RepL, a replication/maintenance protein from Enterobacterales, posed a mixed chemical problem. Its strands exposed backbone amides and carbonyls in need of partners, while the helices beside them offered hydrophobic side chains bordered by charges. The binder facing this surface was a 63-residue miniprotein. All structures and binding effects described here were computed, and none has been tested by experiment.

Target sequence: VIEKLQKSGEKIKSTVIIEKDQPKVDIKNQFVIAFTENLDYLAKTLTKTEFRIVFYILDKMEFGNLVSFKQSSISNALGINKSNVSNSFKKLKEKCILVDDEDGNTFFNSNLVIKGLPKKLVKEKRQNLDKAKVKNKDIKNINFV

Starting binder: NKKIFFIYLPGSYIKIEVEKNSYTVYYYYDEKKISEEEAKKDVKVAERLAKRLHEAFGDDLED

Predicted structure:
């Protein structure tokens, strides 16, 4: 991609910094825990529009991975046509990134990312992580307590 | 003019800063929990993800 952008007269600078110390983490704030084994799947399978939608979902979903907001909120926030948001949701479900329970609730697959610490989530939200947990040939099952 | 992504992993931490024409990946790890070989694998994933995030969000930003 850098080579393609250079052909257009643009140059993308990338920098990687690796340190052995883990910085202080303030877990009082809303945060999302990812699992590296499955994180690469997201990097390789998502389109640009799907990336934008996924990261909006990660930011706005409830603790316990429940996606409770309207698709129109995504359309308005990201400036993406409503039909493209709807199609993207369909594709994310086909890719098992979003999963539905038997009651029609939509969750972000908890094998990929979890919002909240499992040991600190209230009972209902902790159970939602179990409902959201799906594996397939591309998504490994991740053990969390 | 900058978008920052924080990704928490067991024993490590990824920070990705996206700008209009650049991105920076920071990887921090607890060497008591994460081997150097595991860290290298994590960094490759983080770089791939950062490139995709820059593709997805870079045009929203100003230089």
């Amino acid at each position: 991609v850098i080579e393609k952008l250079q052909k257009s007269g643009e140059k993308i600078k990338s920098t990687v910094i690796i340190e052995k110390d883990q910085p202080k983490v303030d877990i009082k704030n809303q945060f999302v825990i990812a699992f590296t084994e499955n994180l690469d799947y997201l990097a390789k399978t998502l389109t640009k529009t799907e990336f934008r939608i996924v990261f909006y979902i990660l930011d706005k979903m409830e603790f316990g991975n429940l996606v409770s907001f309207k698709q129109s909120s995504i359309s308005n926030a990201l400036g993406i046509n409503k039909s493209n948001v709807s199609n993207s949701f369909k594709k994310l479900k086909e890719k098992c990134i979003l999963v539905d329970d038997e009651d029609g609730n939509t969750f972000f697959n908890s094998n990929l990312v979890i919002k909240g610490l499992p040991k600190k989530l209230v009972k209902e939200k902790r159970q939602n992580l179990d409902k959201a947990k799906v594996k397939n040939k591309d998504i490994k099952n991740i053990n969390f307590v | 003019n900058k978008k920052i992504f924080f990704i928490y992993l067991p024993g490590s931490y990824i920070k990705i800063e996206v700008e209009k024409n650049s991105y920076t990946v920071y990887y921090y790890y607890d060497e008591k929990k994460i081997s150097e070989e595991e860290a290298k694998k994590d960094v490759k994933v983080a770089e791939r993800l950062a490139k995709r995030l820059h593709e997805a969000f870079g045009d929203d930003l100003e230089d």

In the starting model, the binder's third strand paired with target residues Lys13 to Glu19, its first strand met target Ala34, and its helix lay against the target's helices. Residues below are the binder's unless assigned to the target.

## Variant 1: Tyr8Val

Tyr8Val made no appreciable difference to predicted complex formation. On the first strand, valine gave up tyrosine's reach to target Val25 but still touched target Phe31 and Ile33. Its backbone kept the hydrogen bond to target Ala34 and also bonded to target Val32, perhaps offsetting the lost packing. The starting design remained the running best.

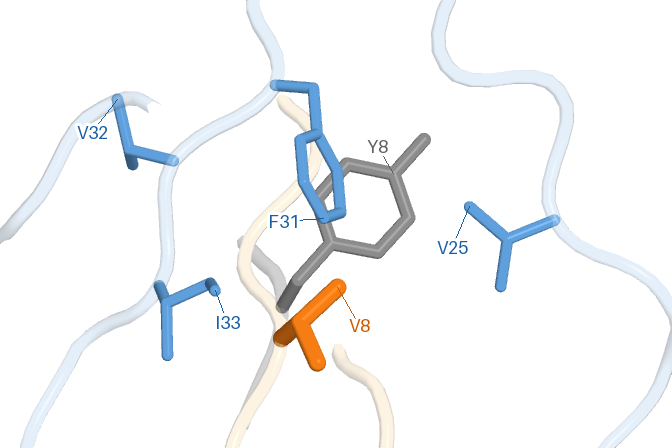
Tyr8Val beside target Val25, Phe31, Val32 and Ile33, with the old side chain gray, the new one orange and target residues blue. The close-ups each come from a single predicted structure, whose polar contacts are dashed; the text follows the consensus of the predictions, so the two can differ.

## Variant 2: Positions 13, 25 and 45

Modeled together, Tyr13Trp, Val25Tyr and Val45His appeared to impair binding. Val25 had rested on target Val16 and paired with the backbone of target Thr15 and Ile17, whereas tyrosine only grazed target Thr15. In the helix, His45 lost target Leu39, and on the second strand Trp13 found no steady partner. Disrupted strand pairing seemed a plausible cause, though no change was isolated.

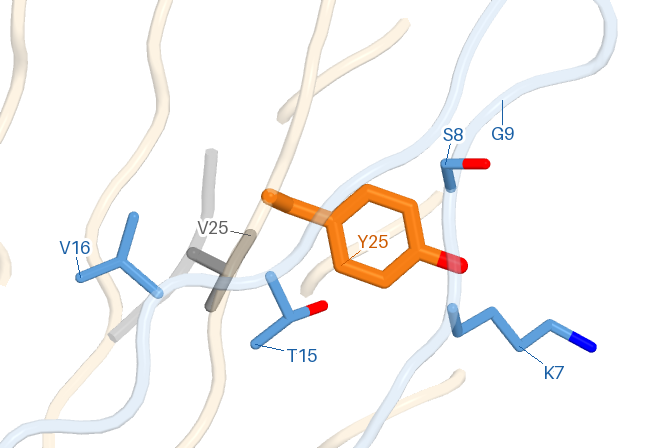
Val25Tyr with target Thr15 and Val16.

## Variant 3: Positions 9, 42 and 53

Against the running best, Leu9Ala, Asp42Leu and Leu53Tyr likely lost on binding. Tyr53 still met target Phe51 and Phe55, but Leu42 could not replace aspartate's hydrogen bond to target Thr36. Ala9 no longer reached target Ala34, and neighboring Tyr8 lost its backbone bond there, suggesting a loosened first strand.

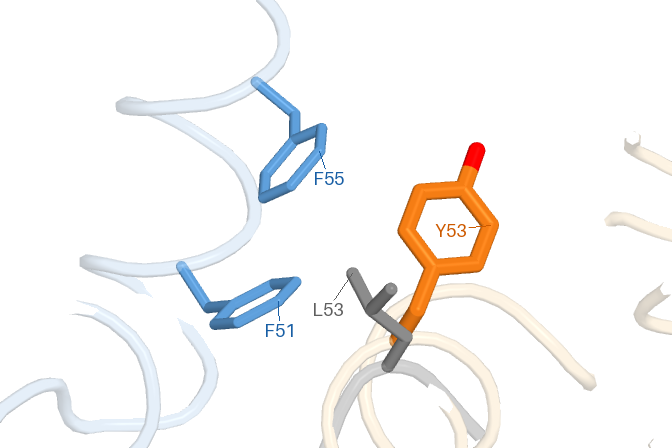
Leu53Tyr with target Phe51 and Phe55.

## Variant 4: Positions 48, 49 and 52

The variant with Arg48Ala, Leu49Ile and Arg52His was modeled as a far weaker binder. Along the helix, Arg48 had formed a salt bridge with target Asp40, Leu49 had sat against target Leu39, Ala43 and Phe51, and Arg52 had bonded to the backbone of target Ala43 and Leu46. The variant could not be placed reliably, so blaming the missing arginines would be conjecture.

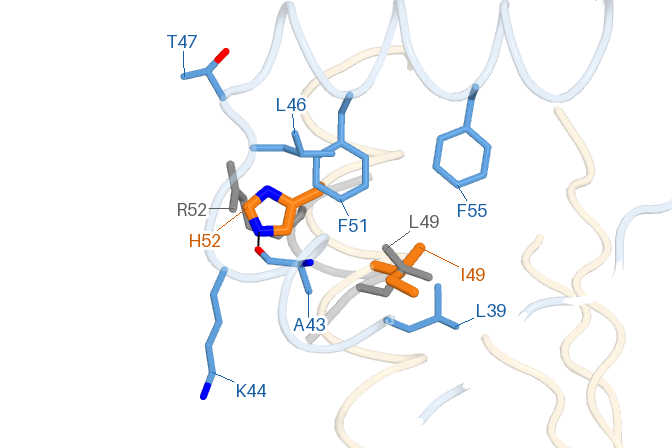
Arg52His and Leu49Ile with target Leu39, Ala43, Leu46 and Phe51.

## Variant 5: Positions 8, 45 and 57

With Tyr8Met, Val45Asn and Phe57Asp, the predicted complex was far looser than with the running best. Again no trustworthy arrangement emerged. Val45 had covered target Thr36, Leu39 and Asp40, and Phe57 had lain against target Arg52 and Phe55. Polar replacements are costly to bury, which may have contributed.

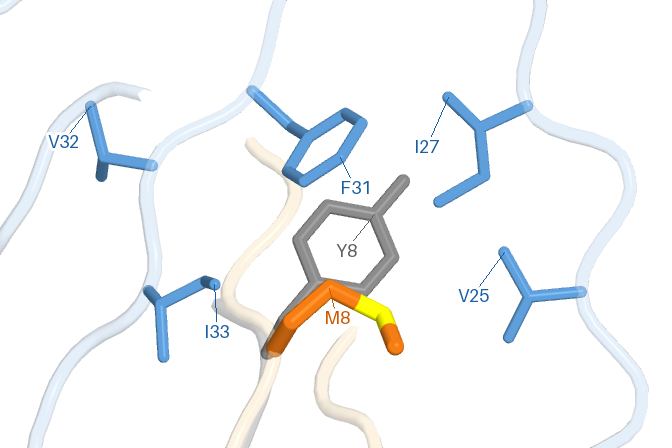
Tyr8Met with target Val25, Phe31 and Ile33.

## Variant 6: Thr24Leu

Thr24Leu had essentially no consequence for computed binding. On the third strand, leucine kept threonine's contact with target Thr15 and extended to target Ile17, while Glu31 came near the like-charged target Asp21. The effects may have been small or may have canceled, and the change was not kept.

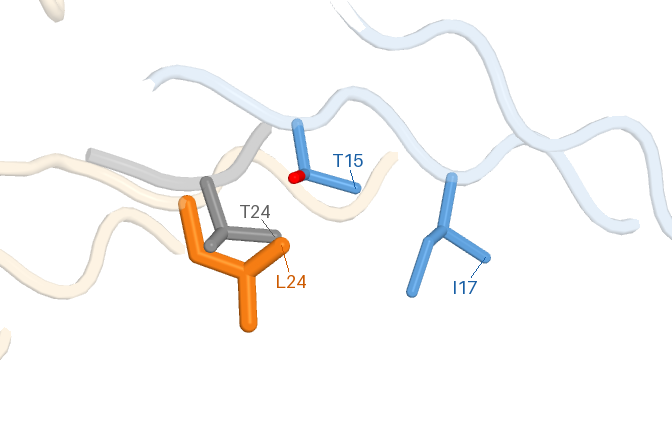
Thr24Leu with target Thr15 and Ile17.

## Variant 7: Positions 8, 14 and 21

In the model, Tyr8Met, Ile14Leu and Asn21Asp together appeared to enhance binding, and this became the running best. Met8 lay against target Phe31 and Ile33, with backbone bonds to target Val32 and Ala34. Phe6 now touched target Phe31 and paired with target Val32, which Ile7 also contacted. Leu14 had no steady target contact, and Asp21 preserved the loop's backbone bond to target Lys13. Flexible methionine may have let the first strand settle, but the credit belonged to the combination.

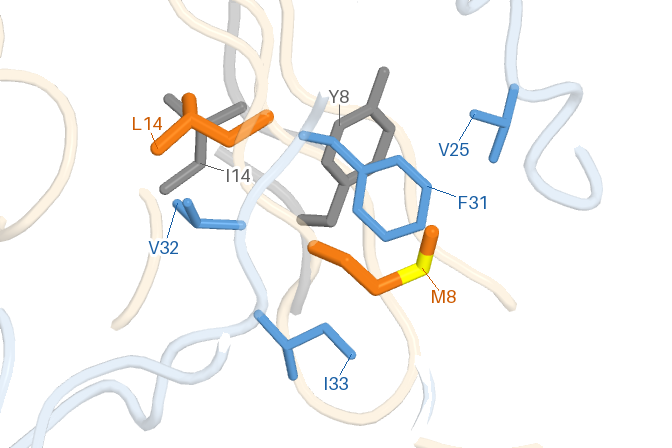
Tyr8Met and Ile14Leu with target Val25, Phe31, Val32 and Ile33.

## Variant 8: Positions 21, 42 and 57

Against the running best, Asp21Tyr, Asp42Ser and Phe57Trp lost heavily on predicted binding. Tyr21 retained the backbone bond to target Lys13, but Ser42 lost the hydrogen bond to target Thr36. Where phenylalanine had rested on target Arg52 and Phe55, Trp57 only brushed the latter, so the larger ring apparently fitted less well.

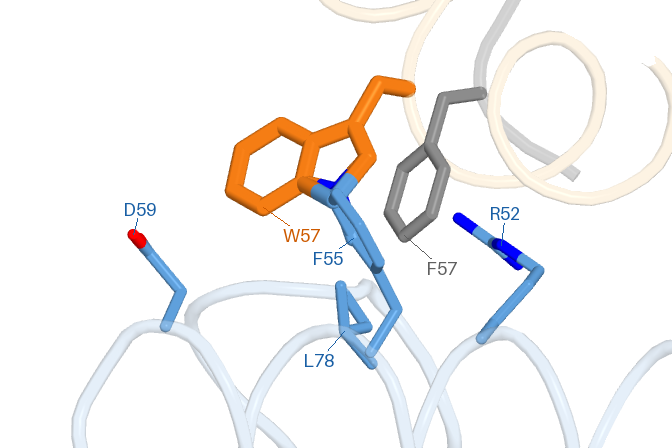
Phe57Trp with target Arg52, Phe55, Asp59 and Leu78.

## Variant 9: Tyr27Phe

The Tyr27Phe variant was, as modeled, a weaker binder. Without its hydroxyl, this third-strand residue still paired with target Ile17 and Glu19 and even gained contact with target Ile18. Elsewhere, Phe6 lost its backbone bond to target Val32, although the local contacts did not explain why.

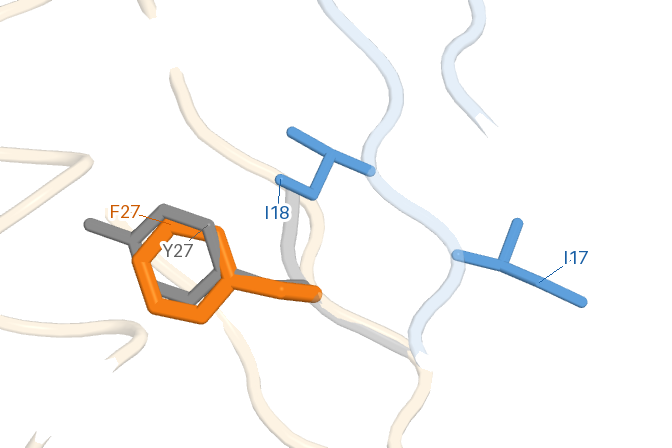
Tyr27Phe with target Ile17 and Ile18.

## Variant 10: Positions 23, 29 and 52

The complex bearing Tyr23Met, Tyr29Phe and Arg52Gln was predicted to be much looser. Both third-strand replacements kept their partners, but the shorter, neutral Gln52 bonded to the backbone of target Ala43 without reaching target Leu46. Phe6 and Ile7 also let go of target Val32. New salt bridges to target Lys20 and Lys48 evidently did not compensate.

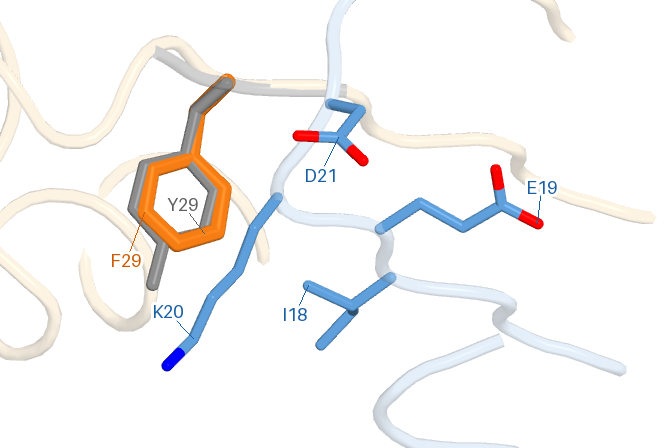
Tyr29Phe with target Ile18, Glu19 and Lys20.

## Variant 11: Gly11Ala

Gly11Ala brought a loss in predicted complex formation. This loop glycine had no steady target contact, and alanine merely grazed target Gln22, so the interface offered little explanation. The loop may have needed a backbone conformation that glycine adopts more easily.

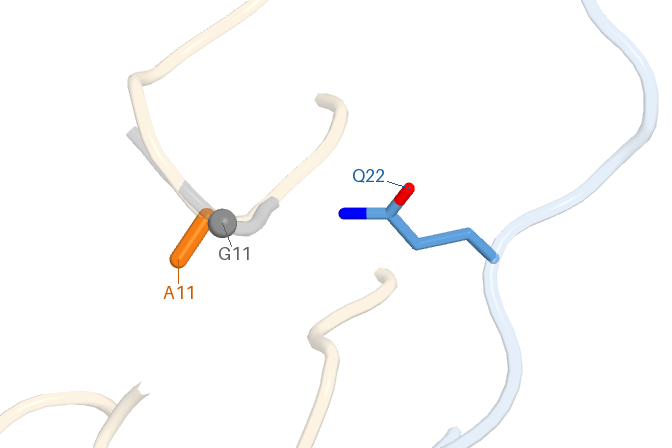
Gly11Ala with target Gln22.

## Variant 12: Leu49Ala

Modeled alone, Leu49Ala appeared to strengthen binding and was carried forward. Leucine had touched target Leu39, Phe51 and Phe55, and alanine kept only the first. However, Arg52 gained a hydrogen bond to the backbone of target Thr47, and Tyr29 extended the strand pairing to target Asp21. The smaller side chain may have allowed the helix to seat better.

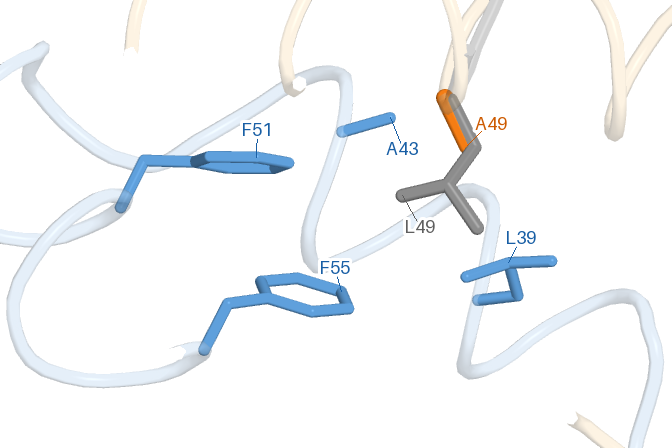
Leu49Ala with target Leu39, Ala43, Phe51 and Phe55.

## Variant 13: Positions 8, 10 and 52

Against the running best, Met8Tyr, Pro10Phe and Arg52Lys lost by a wide margin on computed binding. Tyr8 touched target Ile27 and abandoned the pairing with target Val32 and Ala34. In the adjoining loop, position 10 moved from target Phe35 to Ala34, suggesting a displaced segment. Lys52 kept the bonds to target Ala43 and Leu46 but missed target Thr47.

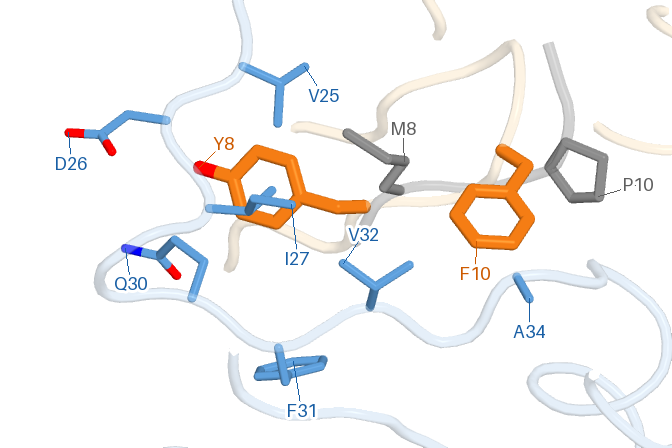
Met8Tyr and Pro10Phe with target Ile27, Phe31, Val32 and Ala34.

## Variant 14: Leu53Phe

The Leu53Phe variant was modeled as a far weaker binder. Like leucine, the ring met target Phe51 and Phe55, yet Phe6 and Ile7 came away from target Val32. Extra helix bulk may have disturbed the first strand, which had also lost contacts in the combination containing Tyr53.

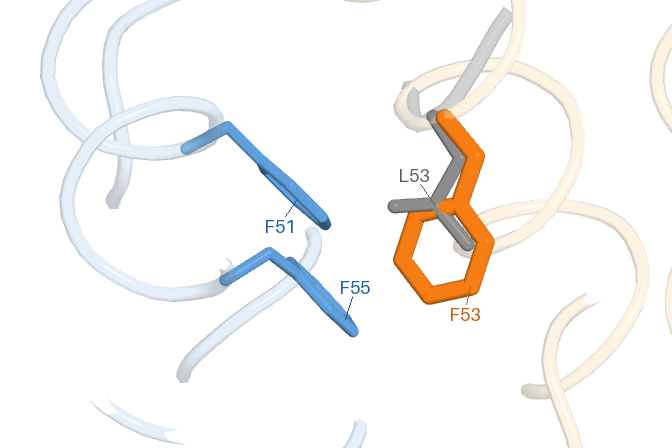
Leu53Phe with target Phe51 and Phe55.

## Variant 15: Positions 6, 8 and 42

With Phe6Lys, Met8Tyr and Asp42Ser, the complex was expected to be looser than with the running best. Phe6 had spanned target Asn29 to Val32, but lysine only skimmed target Phe31. Tyr8 paired with target Ile33 instead of target Val32 and Ala34, suggesting a slipped strand register. Ser42 again lacked the hydrogen bond to target Thr36.

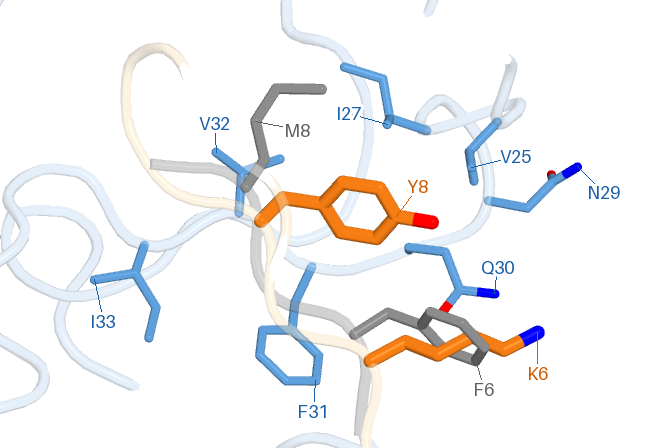
Met8Tyr and Phe6Lys with target Asn29, Gln30, Phe31, Val32 and Ile33.

## Variant 16: Positions 8, 14 and 49

Met8Tyr, Leu14Ile and Ala49Leu, all returns to starting residues, caused a large loss in predicted binding. Tyr8 held its backbone bonds, Ile14 made no steady target contact, and Leu49 regained target Phe51 and Phe55. Phe6, however, lost target Asn29, Phe31 and Val32, again pointing to the seating of the first strand.

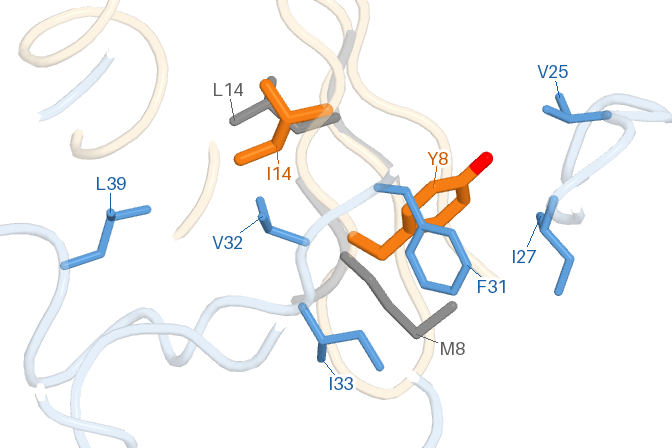
Met8Tyr and Leu14Ile with target Ile27, Phe31, Ile33 and Leu39.

## What the predictions favored

The best design overall was variant 12, which carried Tyr8Met, Ile14Leu, Asn21Asp and Leu49Ala and was predicted to bind far better than the start.

Final binder: NKKIFFIMLPGSYLKIEVEKDSYTVYYYYDEKKISEEEAKKDVKVAERAAKRLHEAFGDDLED

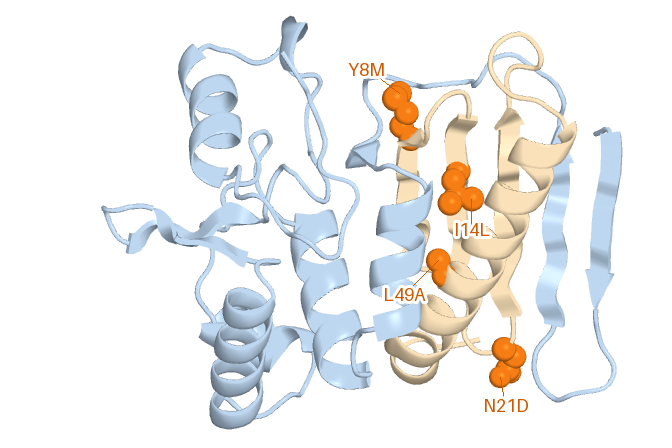
The final complex, with the target pale blue, the binder pale orange and side chains that differ from the start as orange spheres.

The predictions favored backbone pairing along both binder segments: residues 21 to 29 with target Lys13 to Asp21, and Phe6 and Met8 with target Val32 and Ala34. The preferred first strand was hydrophobic at positions 6 to 8, and loss of Phe6's pairing repeatedly accompanied weaker modeled binding. Compact Val25 suited the third strand, while single changes supported keeping Tyr27's hydroxyl and the glycine at 11.

On the helix, the models preferred modest nonpolar side chains, Ala49 and Leu53, facing target Leu39, Phe51 and Phe55. Evidence from combined changes, necessarily less certain, supported hydrophobic Val45 and Phe57, Asp42 for bonding to target Thr36, Arg48 opposite target Asp40, and Arg52 for reaching target backbone carbonyls. The predictions argued against aromatic bulk at 53 and, more tentatively, at 25, against polar residues at the hydrophobic positions, and against any local packing gained at the expense of strand pairing.